# Supplementary Note: Side-Chain Substitutions in a Helical Minibinder Against a CX Domain-Containing Protein

## Target site and starting design

A phenylalanine on a target strand was the most distinctive feature of this site: four side chains of the starting binder rested against its aromatic ring. The target was a CX domain-containing protein from *Caenorhabditis angaria*, and the binder was a helical minibinder of 65 residues. The structures and the outcomes below were all computed, not measured; the effects are plausible predictions from a structural model that no experiment has confirmed.

Target sequence: MFKILTLFALLSILGFAQGTSLQSIPVLIPNSFSVFVNKDSEGITRHLTSAKNPDEWQFFYFCGNKKYKGKCGFWVDKKNNKIAGANNNVKKSGQEVTISKSVLGDAGSYAKFPENKDANQAYIERLDVYVQEGPKPPKL

Starting binder sequence: MHELRMMTLEIIERLFGSDKKGWRKEFEEMTGEKLNKKELKEKIEGIEDPQELTKYHQILNLLLN

In silico complex, binder last:
Amino acid sequence: MFKILTLFALLSILGFAQGTSLQSIPVLIPNSFSVFVNKDSEGITRHLTSAKNPDEWQFFYFCGNKKYKGKCGFWVDKKNNKIAGANNNVKKSGQEVTISKSVLGDAGSYAKFPENKDANQAYIERLDVYVQEGPKPPKL
Amino acid sequence: MHELRMMTLEIIERLFGSDKKGWRKEFEEMTGEKLNKKELKEKIEGIEDPQELTKYHQILNLLLN
């Protein structure tokens, strides 16, 4: 009895430590947001809030890398199929990648591509983006 | 926000204590700021905007790793 209660208390502490993402930002439509990358990063990757599966990541490859010729400059899935209706307003300037003209469909978790090989560091490096509509205009 | 700030301050300690070269130039290139250790820590301690704190955490974590 007593050891079971002690174990439950420890599990509660561990569950608390598994809380929300460390890096998160709210974004009002249509404001921009940025993801920072290394100089040798090949693109950015995202897992949308609307994704149905945990492995459903999308990729935006930079066109300066010949490796991604023909599949850079727009969001693609893991099979390199272009994502229909995606917001492709993505621009790299130095190590700052800016997504502009944000829409609700941009909500999700963002990171440099490729991600850090250490899974714990990759998790810390992810940026959670919460997209919000502004107040609606009054109906006349 | 306290946890992200404390992690950011720890990254600063590790960067200044490390043998890594060129990270201060990269930091200046990304932020436009040339800050010593004290100035950078004071800046992080004073940030009230969570988006701005998140920006510095992103940048400094990239430079460390």
């Amino acid at each position: 009895m007593f050891k079971i209660l002690t174990l439950f208390a420890l599990l509660s502490i561990l569950g608390f430590a598994q809380g929300t993402s460390l890096q998160s930002i709210p974004v009002l439509i249509p404001n921009s947001f940025s993801v920072f990358v290394n100089k040798d990063s090949e693109g950015i990757t995202r897992h949308l809030t609307s994704a149905k599966n945990p492995d459903e990541w999308q990729f935006f490859y930079f066109c300066g890398n010949k490796k991604y010729k023909g599949k850079c400059g727009f969001w693609v899935d893991k099979k390199n199929n272009k994502i229909a209706g995606a917001n492709n307003n993505v621009k790299k300037s130095g190590q700052e990648v800016t997504i502009s003209k944000s829409v609700l469909g941009d909500a999700g978790s963002y990171a440099k591509f490729p991600e850090n090989k250490d899974a714990n560091q990759a998790y810390i490096e992810r940026l959670d983006v919460y997209v919000q509509e502004g107040p609606k205009p009054p109906k006349l | 926000m306290h946890e992200l700030r404390m992690m950011t301050l720890e990254i600063i300690e590790r960067l200044f204590g490390s043998d890594k070269k060129g990270w201060r130039k990269e930091f200046e290139e990304m932020t436009g700021e040339k800050l010593n250790k004290k100035e950078l820590k004071e800046k992080i301690e004073g940030i009230e905007d969570p988006q701005e704190l998140t920006k510095y955490h992103q940048i400094l974590n990239l430079l460390l790793n």

The phenylalanine was F36 of the target. In the starting design it was covered by binder residues K55, Q58, I59 and L62, all on helix 4, the main contact helix. L62 also reached target V37 and K112. Further along helix 4, Q51 and T54 lay against target I25, and T54 and H57 met target Q23. Helix 1 placed L4 and M7 on target L22, while helix 2 placed M30 on target Q95 and paired E29 with target K39 in a salt bridge. N65, in the C-terminal loop, rested on target Q121.

Each candidate below was compared with the reference, meaning the best design up to that point.

## Candidate 1: E26Y

The substitution E26Y, on helix 2 of the binder, was far inferior to the reference by the score, and the starting design remained the reference. E26 had only grazed target Q95. Y26 lay against target K39 instead, so the loss came despite a larger contact. One possible reason is that a negative charge suited the neighborhood of this lysine better than a neutral aromatic ring did.

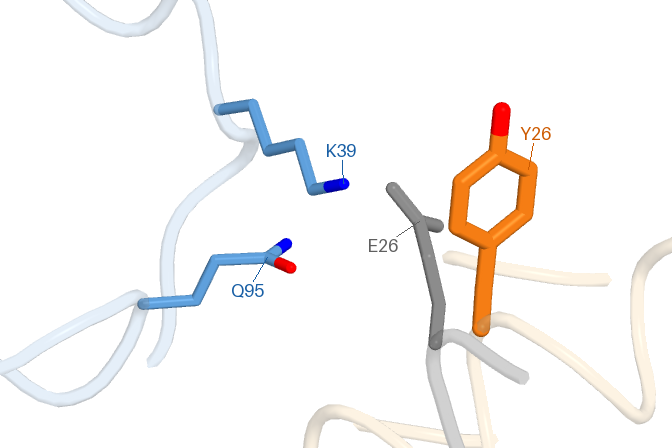
Close-up of E26Y, with the old side chain in gray, the new one in orange and target residues K39 and Q95 in blue. The close-ups each come from a single predicted structure, whose polar contacts are dashed; the discussion ignores those that don't recur across predictions.

## Candidate 2: L62Y

L62Y, near the end of helix 4, was far inferior by the score and was not carried forward. L62 had covered target F36, V37 and K112 with a compact, greasy side chain. The model could not place Y62 reliably, so its contacts cannot be described. The extra bulk of tyrosine may have been too much for this spot.

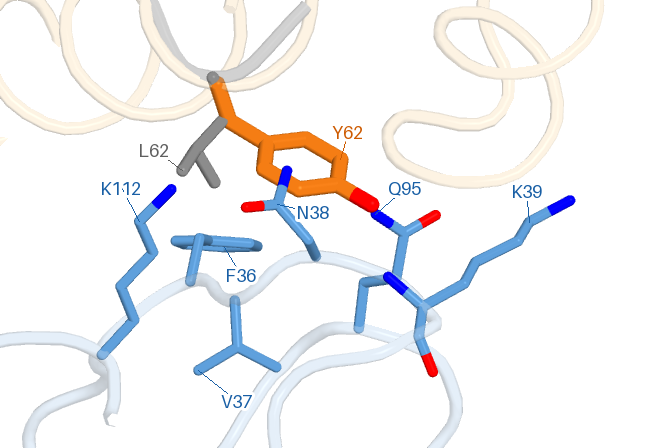
Close-up of L62Y, with the variant laid onto the earlier design's pose, near target residues F36, V37 and K112.

## Candidate 3: T54I

With T54I, in the middle of helix 4, the design was inferior by the score, and the reference stayed in place. T54 had touched both target Q23 and I25. I54 kept the hydrophobic contact with I25 but lost the one with Q23. Isoleucine has no polar group to offer a glutamine, which may account for the drop.

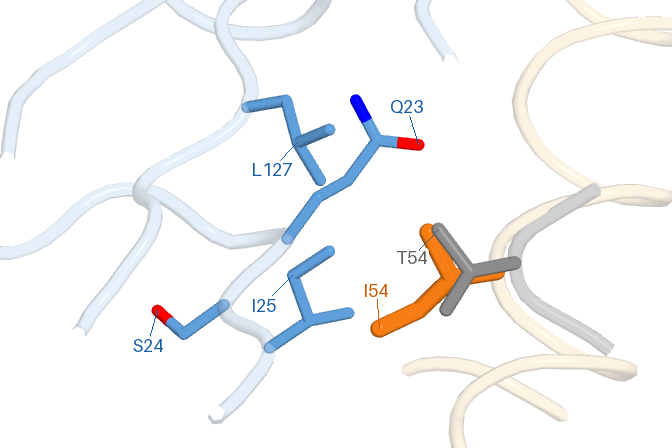
Close-up of T54I beside target residues Q23 and I25.

## Candidate 4: L62E

L62E returned to the position facing target F36, V37 and K112, and it was far inferior by the score; the reference kept its leucine. A glutamate might have been expected to pair with the positive charge of K112, but the model gave no dependable placement for E62. A likely cost was setting a full negative charge beside the hydrophobic F36 and V37.

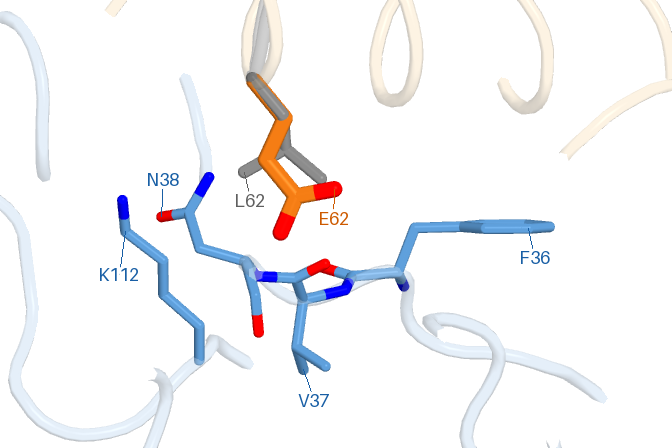
Close-up of L62E, with the variant laid onto the earlier design's pose, near target residues F36, V37 and K112.

## Candidate 5: N61D

N61D, next to L62 on helix 4, was level with the reference by the score, and N61 was retained. N61 had made only light contact with target Q121, I124 and E125. D61 formed a hydrogen bond to Q121, but it also lay against E125, which carries the same negative charge. Elsewhere, the hydrogen bond from the backbone of binder Q58 to target Q23 was lost. The new bond and the charge repulsion may have roughly cancelled out.

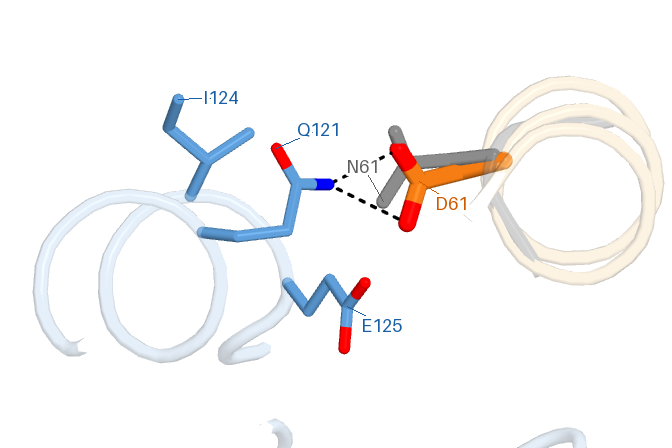
Close-up of N61D beside target residues Q121, I124 and E125.

## Candidate 6: M30F with Q51N

M30F on helix 2 and Q51N on helix 4 were tried together, and the pair was far inferior by the score, so neither was kept. F30 still covered target Q95 and also reached F36. Q51 had lain on target I25 and hydrogen-bonded to the backbone of P26; the shorter N51 only brushed both. The weakened contact at position 51 is a plausible cause, but the two effects cannot be separated.

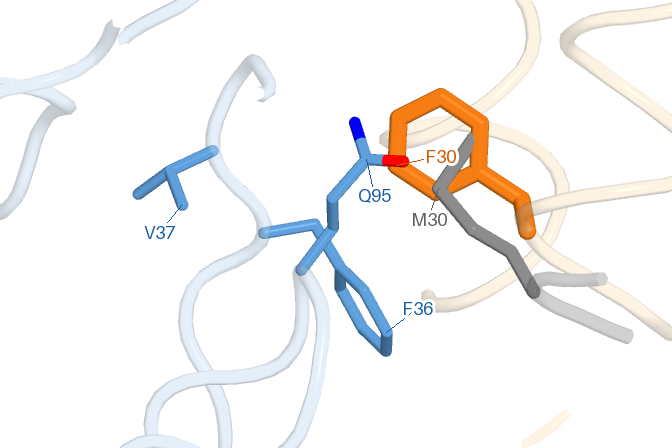
Close-up of M30F beside target residues F36 and Q95.

## Candidate 7: N65M

N65M, in the C-terminal loop, was inferior by the score and was set aside. Both N65 and M65 rested on target Q121, so the contacts alone do not explain the loss. Perhaps the polar amide of asparagine was a better neighbor for a glutamine than the greasy methionine chain.

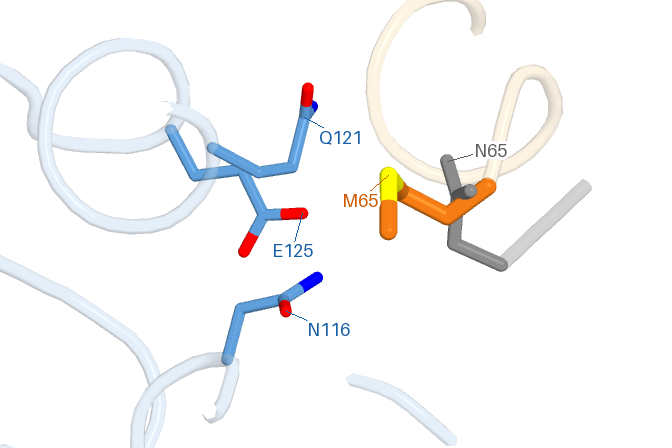
Close-up of N65M beside target residues N116, Q121 and E125.

## Candidate 8: L4I with M30G

L4I on helix 1 and M30G on helix 2 formed another pair, which was far inferior by the score; the reference was unchanged. L4 had sat firmly on target L22, whereas I4 made only slight contact with L22, Q23 and S24. M30 had covered target Q95, and G30, with no side chain, held nothing there. Hydrophobic contact was thus reduced at two places, and the share due to each is unknown.

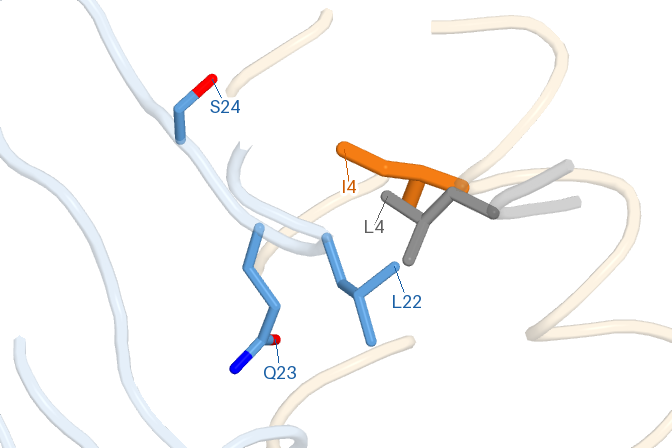
Close-up of L4I beside target residues L22, Q23 and S24.

## Candidate 9: M30K

M30K, tested alone on helix 2, was far inferior by the score, and methionine stayed at position 30. On paper the lysine did well: it kept its contact with target Q95, hydrogen-bonded to Q95 and N38, and added a hydrogen bond to the backbone of V37. Nearby, N61 gained a hydrogen bond to the backbone of target I124, and L62 touched E125. The contacts therefore do not explain the loss, though the cost of stripping water from a charged group may have outweighed them.

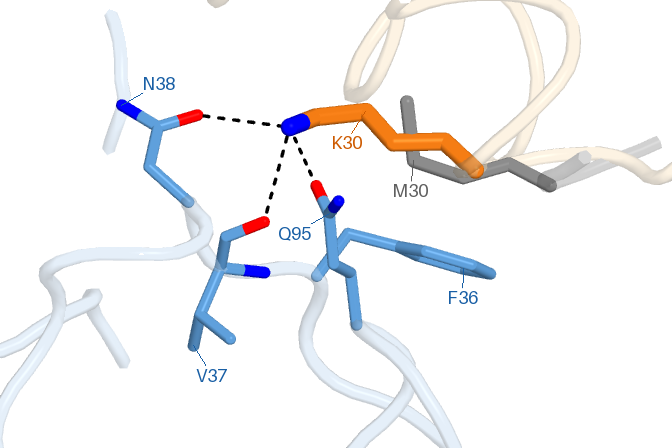
Close-up of M30K beside target residues V37, N38 and Q95.

## Candidate 10: M7E

M7E, on helix 1, was superior by the score and became the new reference. The listed contact was the same before and after: M7 had rested on target L22, and so did E7, presumably through the carbon part of its side chain. Nothing in the contacts accounts for the gain.

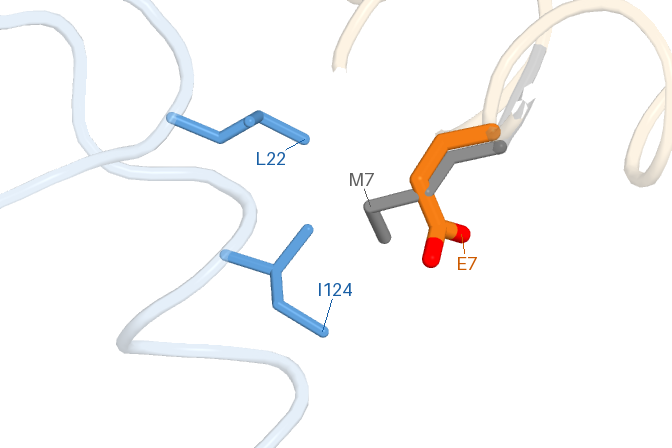
Close-up of M7E beside target residues L22 and I124.

## Candidate 11: N61K

Built on the reference carrying E7, N61K was far inferior by the score and was dropped. N61 had only lightly touched target Q121, I124 and E125. K61 lay against I124 and hydrogen-bonded to the backbones of S21 and I124, but the whole binder shifted on the target. The long lysine chain may not have fitted here without disturbing the original arrangement.

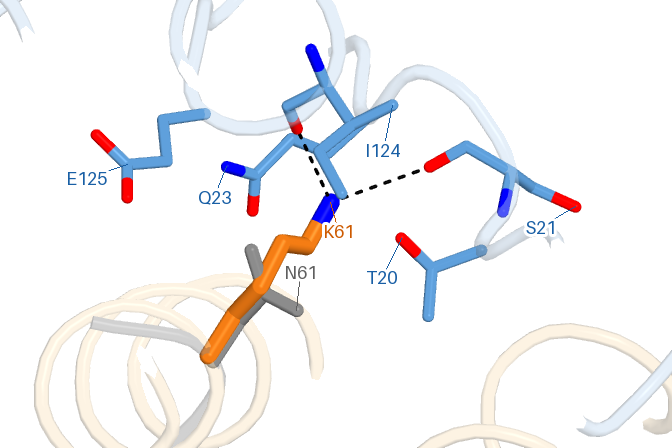
Close-up of N61K, with the old binder laid onto the new pose, near target residues S21, I124 and E125.

## Candidate 12: E3M with T54R

E3M on helix 1 and T54R on helix 4 were combined, and the result was far inferior by the score; the reference was unaltered. E3 had barely met target L22, while T54 had sat against Q23 and I25. Neither new side chain could be placed dependably. Arginine is much larger than threonine and charged, so crowding at position 54 is a reasonable suspicion, though E3M may have contributed.

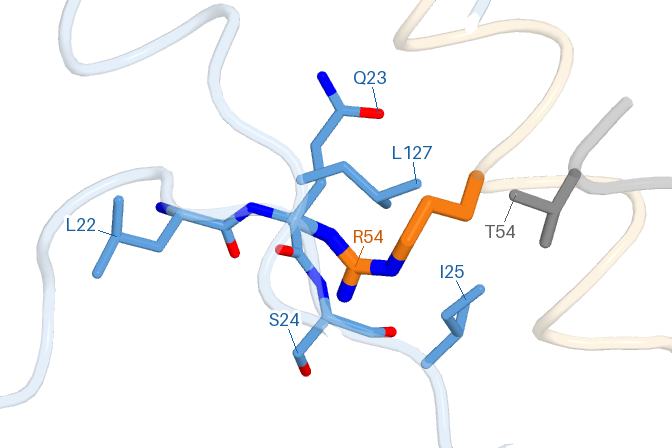
Close-up of T54R near target residues Q23 and I25.

## Candidate 13: T54S with L62N

T54S and L62N, both on helix 4, were introduced together, and the pair was superior by the score; both entered the reference. T54 had lain against target Q23 and I25, and S54 hydrogen-bonded to Q23. L62 had covered F36, V37, N38 and K112, and N62 instead hydrogen-bonded to K112 and to the backbone of F36.

Other contacts moved too. L4 reached target Q23, P50 met P26, and N61 hydrogen-bonded to Q121, while E26 gave up its contacts with Q95 and the backbone of Q58 its hydrogen bond to Q23. New polar pairings may have helped, but this result does not show which substitution mattered.

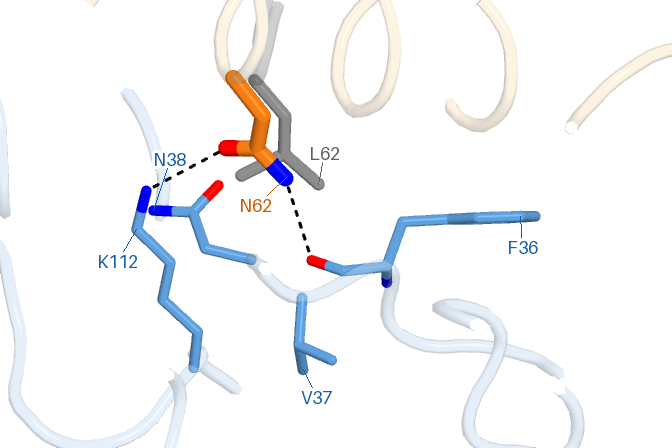
Close-up of L62N beside target residues F36, V37, N38 and K112.

## Candidate 14: N61D on the updated reference

N61D was tried again, now beside S54 and N62, and was far inferior by the score; N61 remained. In this reference N61 hydrogen-bonded to both target Q121 and E125. D61 had no reliable placement. A neutral amide can hydrogen-bond to a glutamate, whereas an aspartate brings a like charge, and here that difference may have cost more because there was a bond to lose.

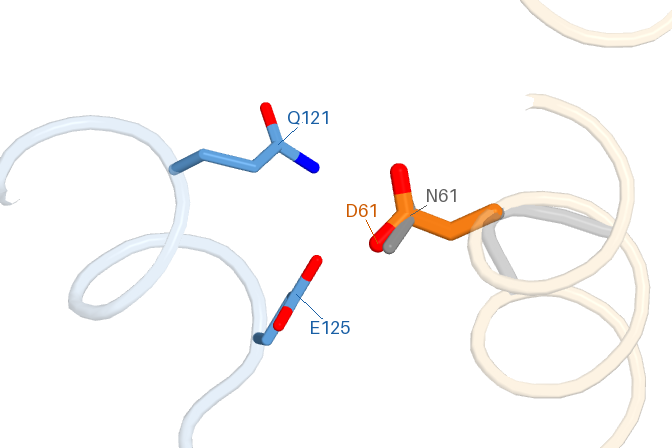
Close-up of N61D, with the variant laid onto the earlier design's pose, near target residues Q121 and E125.

## Candidate 15: E7R with N62L

E7R on helix 1 and N62L on helix 4 were tested as a pair, which was on a par with the reference by the score; neither was adopted. R7 stayed on target L22 and extended to I124. L62 exchanged the hydrogen bonds of N62 to K112 and the F36 backbone for hydrophobic contact with F36 and V37. Around them, E3 settled on L22 and N65 gained a hydrogen bond to Q121, while N61 lost its own. Gains and losses may have balanced.

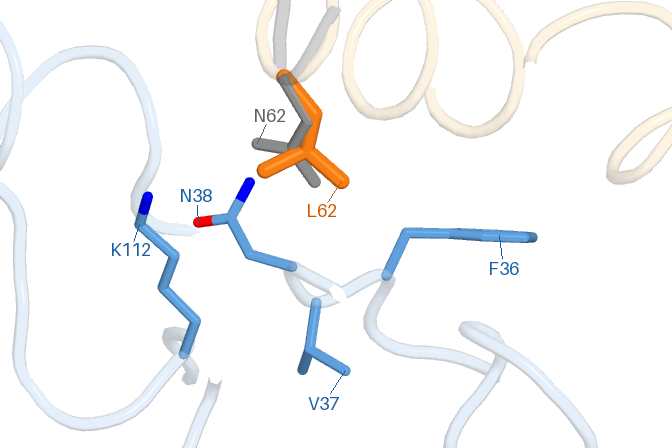
Close-up of N62L beside target residues F36, V37 and K112.

## Candidate 16: E3A

E3A, near the start of helix 1, was equal to the reference by the score, and E3 was kept. E3 had only skimmed target L22, and A3 had a similarly faint contact with F16. With so little touching the target in either case, little change would be expected.

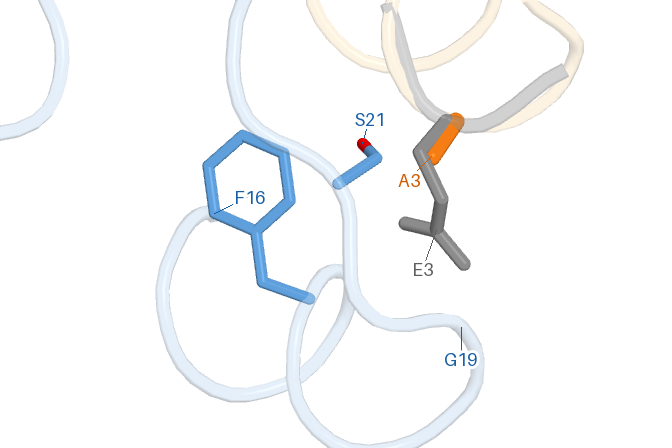
Close-up of E3A, with the old binder laid onto the new pose, near target residues F16, G19 and S21.

## Candidate 17: E10N with M30L

E10N on helix 1 and M30L on helix 2 came together and matched the reference by the score, which was left as it was. Neither E10 nor N10 had a lasting contact with the target. L30 covered target Q95 just as M30 had, and the two side chains are similar in size and greasiness.

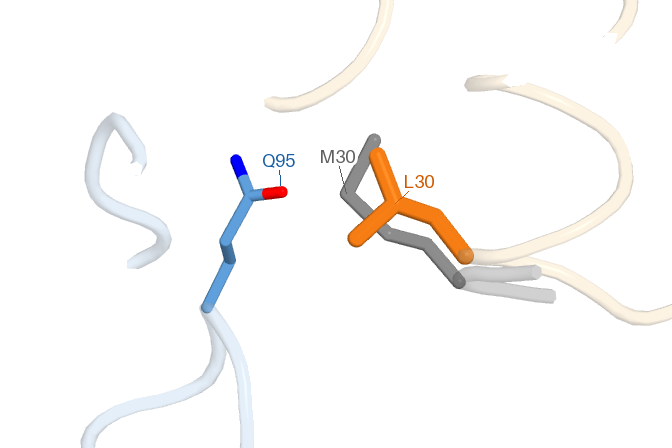
Close-up of M30L beside target residue Q95.

## Candidate 18: H57F

H57F, on helix 4, was superior by the score and joined the reference. H57 had rested on target Q23 alone. F57 kept that contact and added L22 and I124, both hydrophobic. An aromatic ring without histidine's polar nitrogens probably suited these greasy neighbors better.

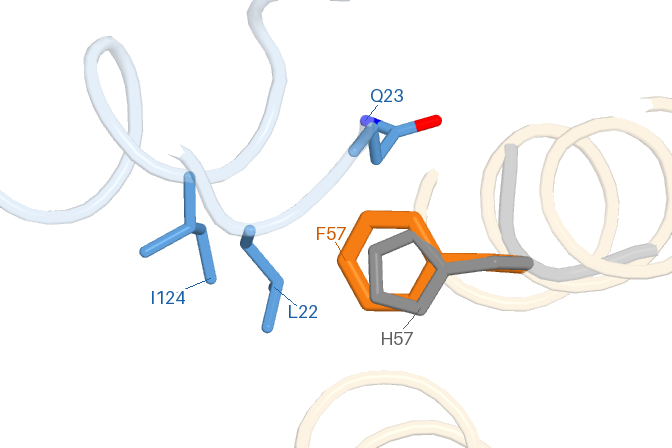
Close-up of H57F beside target residues L22, Q23 and I124.

## Candidate 19: N62L

N62L, tried by itself on the reference carrying F57, was indistinguishable from it by the score, and N62 was retained. N62 had hydrogen-bonded to target K112 and to the backbone of F36, and had touched N38. L62 covered F36 and V37 instead. Hydrophobic cover and polar bonding appeared to be worth about the same here.

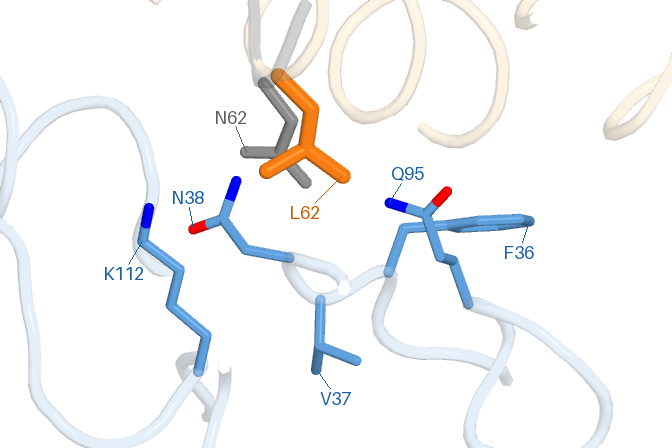
Close-up of N62L beside target residues F36, V37, N38 and K112.

## The best design

The best design overall carried M7E, T54S, H57F and L62N. It was far superior to the starting design by the score, and its interface was modelled with confidence.

Final binder sequence: MHELRMETLEIIERLFGSDKKGWRKEFEEMTGEKLNKKELKEKIEGIEDPQELSKYFQILNNLLN

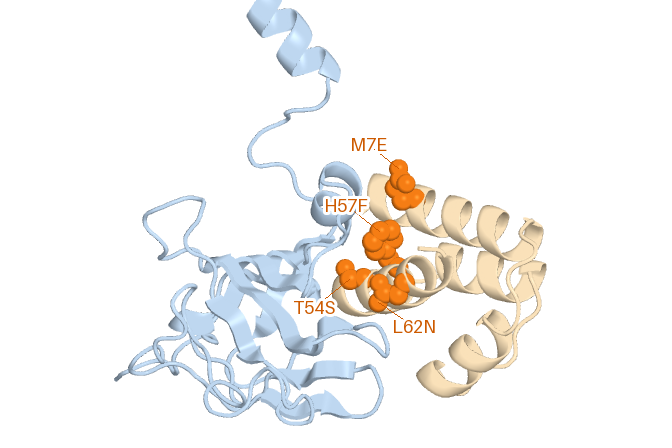
The whole final complex, with the target in pale blue, the binder in pale orange and the side chains that differ from the start as orange spheres.

## What this target wanted from a binder

The predictions favored a binder whose helix 4 lay along the target strands. K55, Q58 and I59 covered F36 in both the first and the last design, and Q51 lay on I25. These four went untested or, for Q51, were changed only alongside another residue, so keeping them is the cautious choice.

Position 57 favored a phenylalanine, which reached target L22, Q23 and I124. Position 54, facing Q23 and I25, favored a small side chain with a hydroxyl: isoleucine was worse, arginine failed in a pair, and serine was part of a pair that gained. Position 62, by F36 and K112, accepted leucine or asparagine about equally, but not tyrosine or glutamate. The gain from T54S with L62N therefore cannot be assigned with certainty to asparagine.

Position 61 favored a neutral asparagine near Q121 and E125. Aspartate was at best neutral, and lysine shifted the binder. At position 65, asparagine was preferred over methionine beside Q121.

On helix 2, position 30 favored a medium-sized hydrophobic residue over Q95. Methionine and leucine appeared interchangeable, lysine was poor despite its added hydrogen bonds, and glycine and phenylalanine fell in pairs that leave their own effects uncertain. Glutamate was preferred over tyrosine at position 26. On helix 1, leucine at position 4 remained the sensible choice against L22, and glutamate improved on methionine at position 7 for reasons the contacts did not reveal. Positions 3 and 10 seemed to matter little, although E3M was seen only in a failed pair.

The broader lesson is that more contacts did not guarantee a better prediction. The predictions favored side chains that matched the size and polarity of their target neighbors, and they warned against bulk or charge where the fit was already close.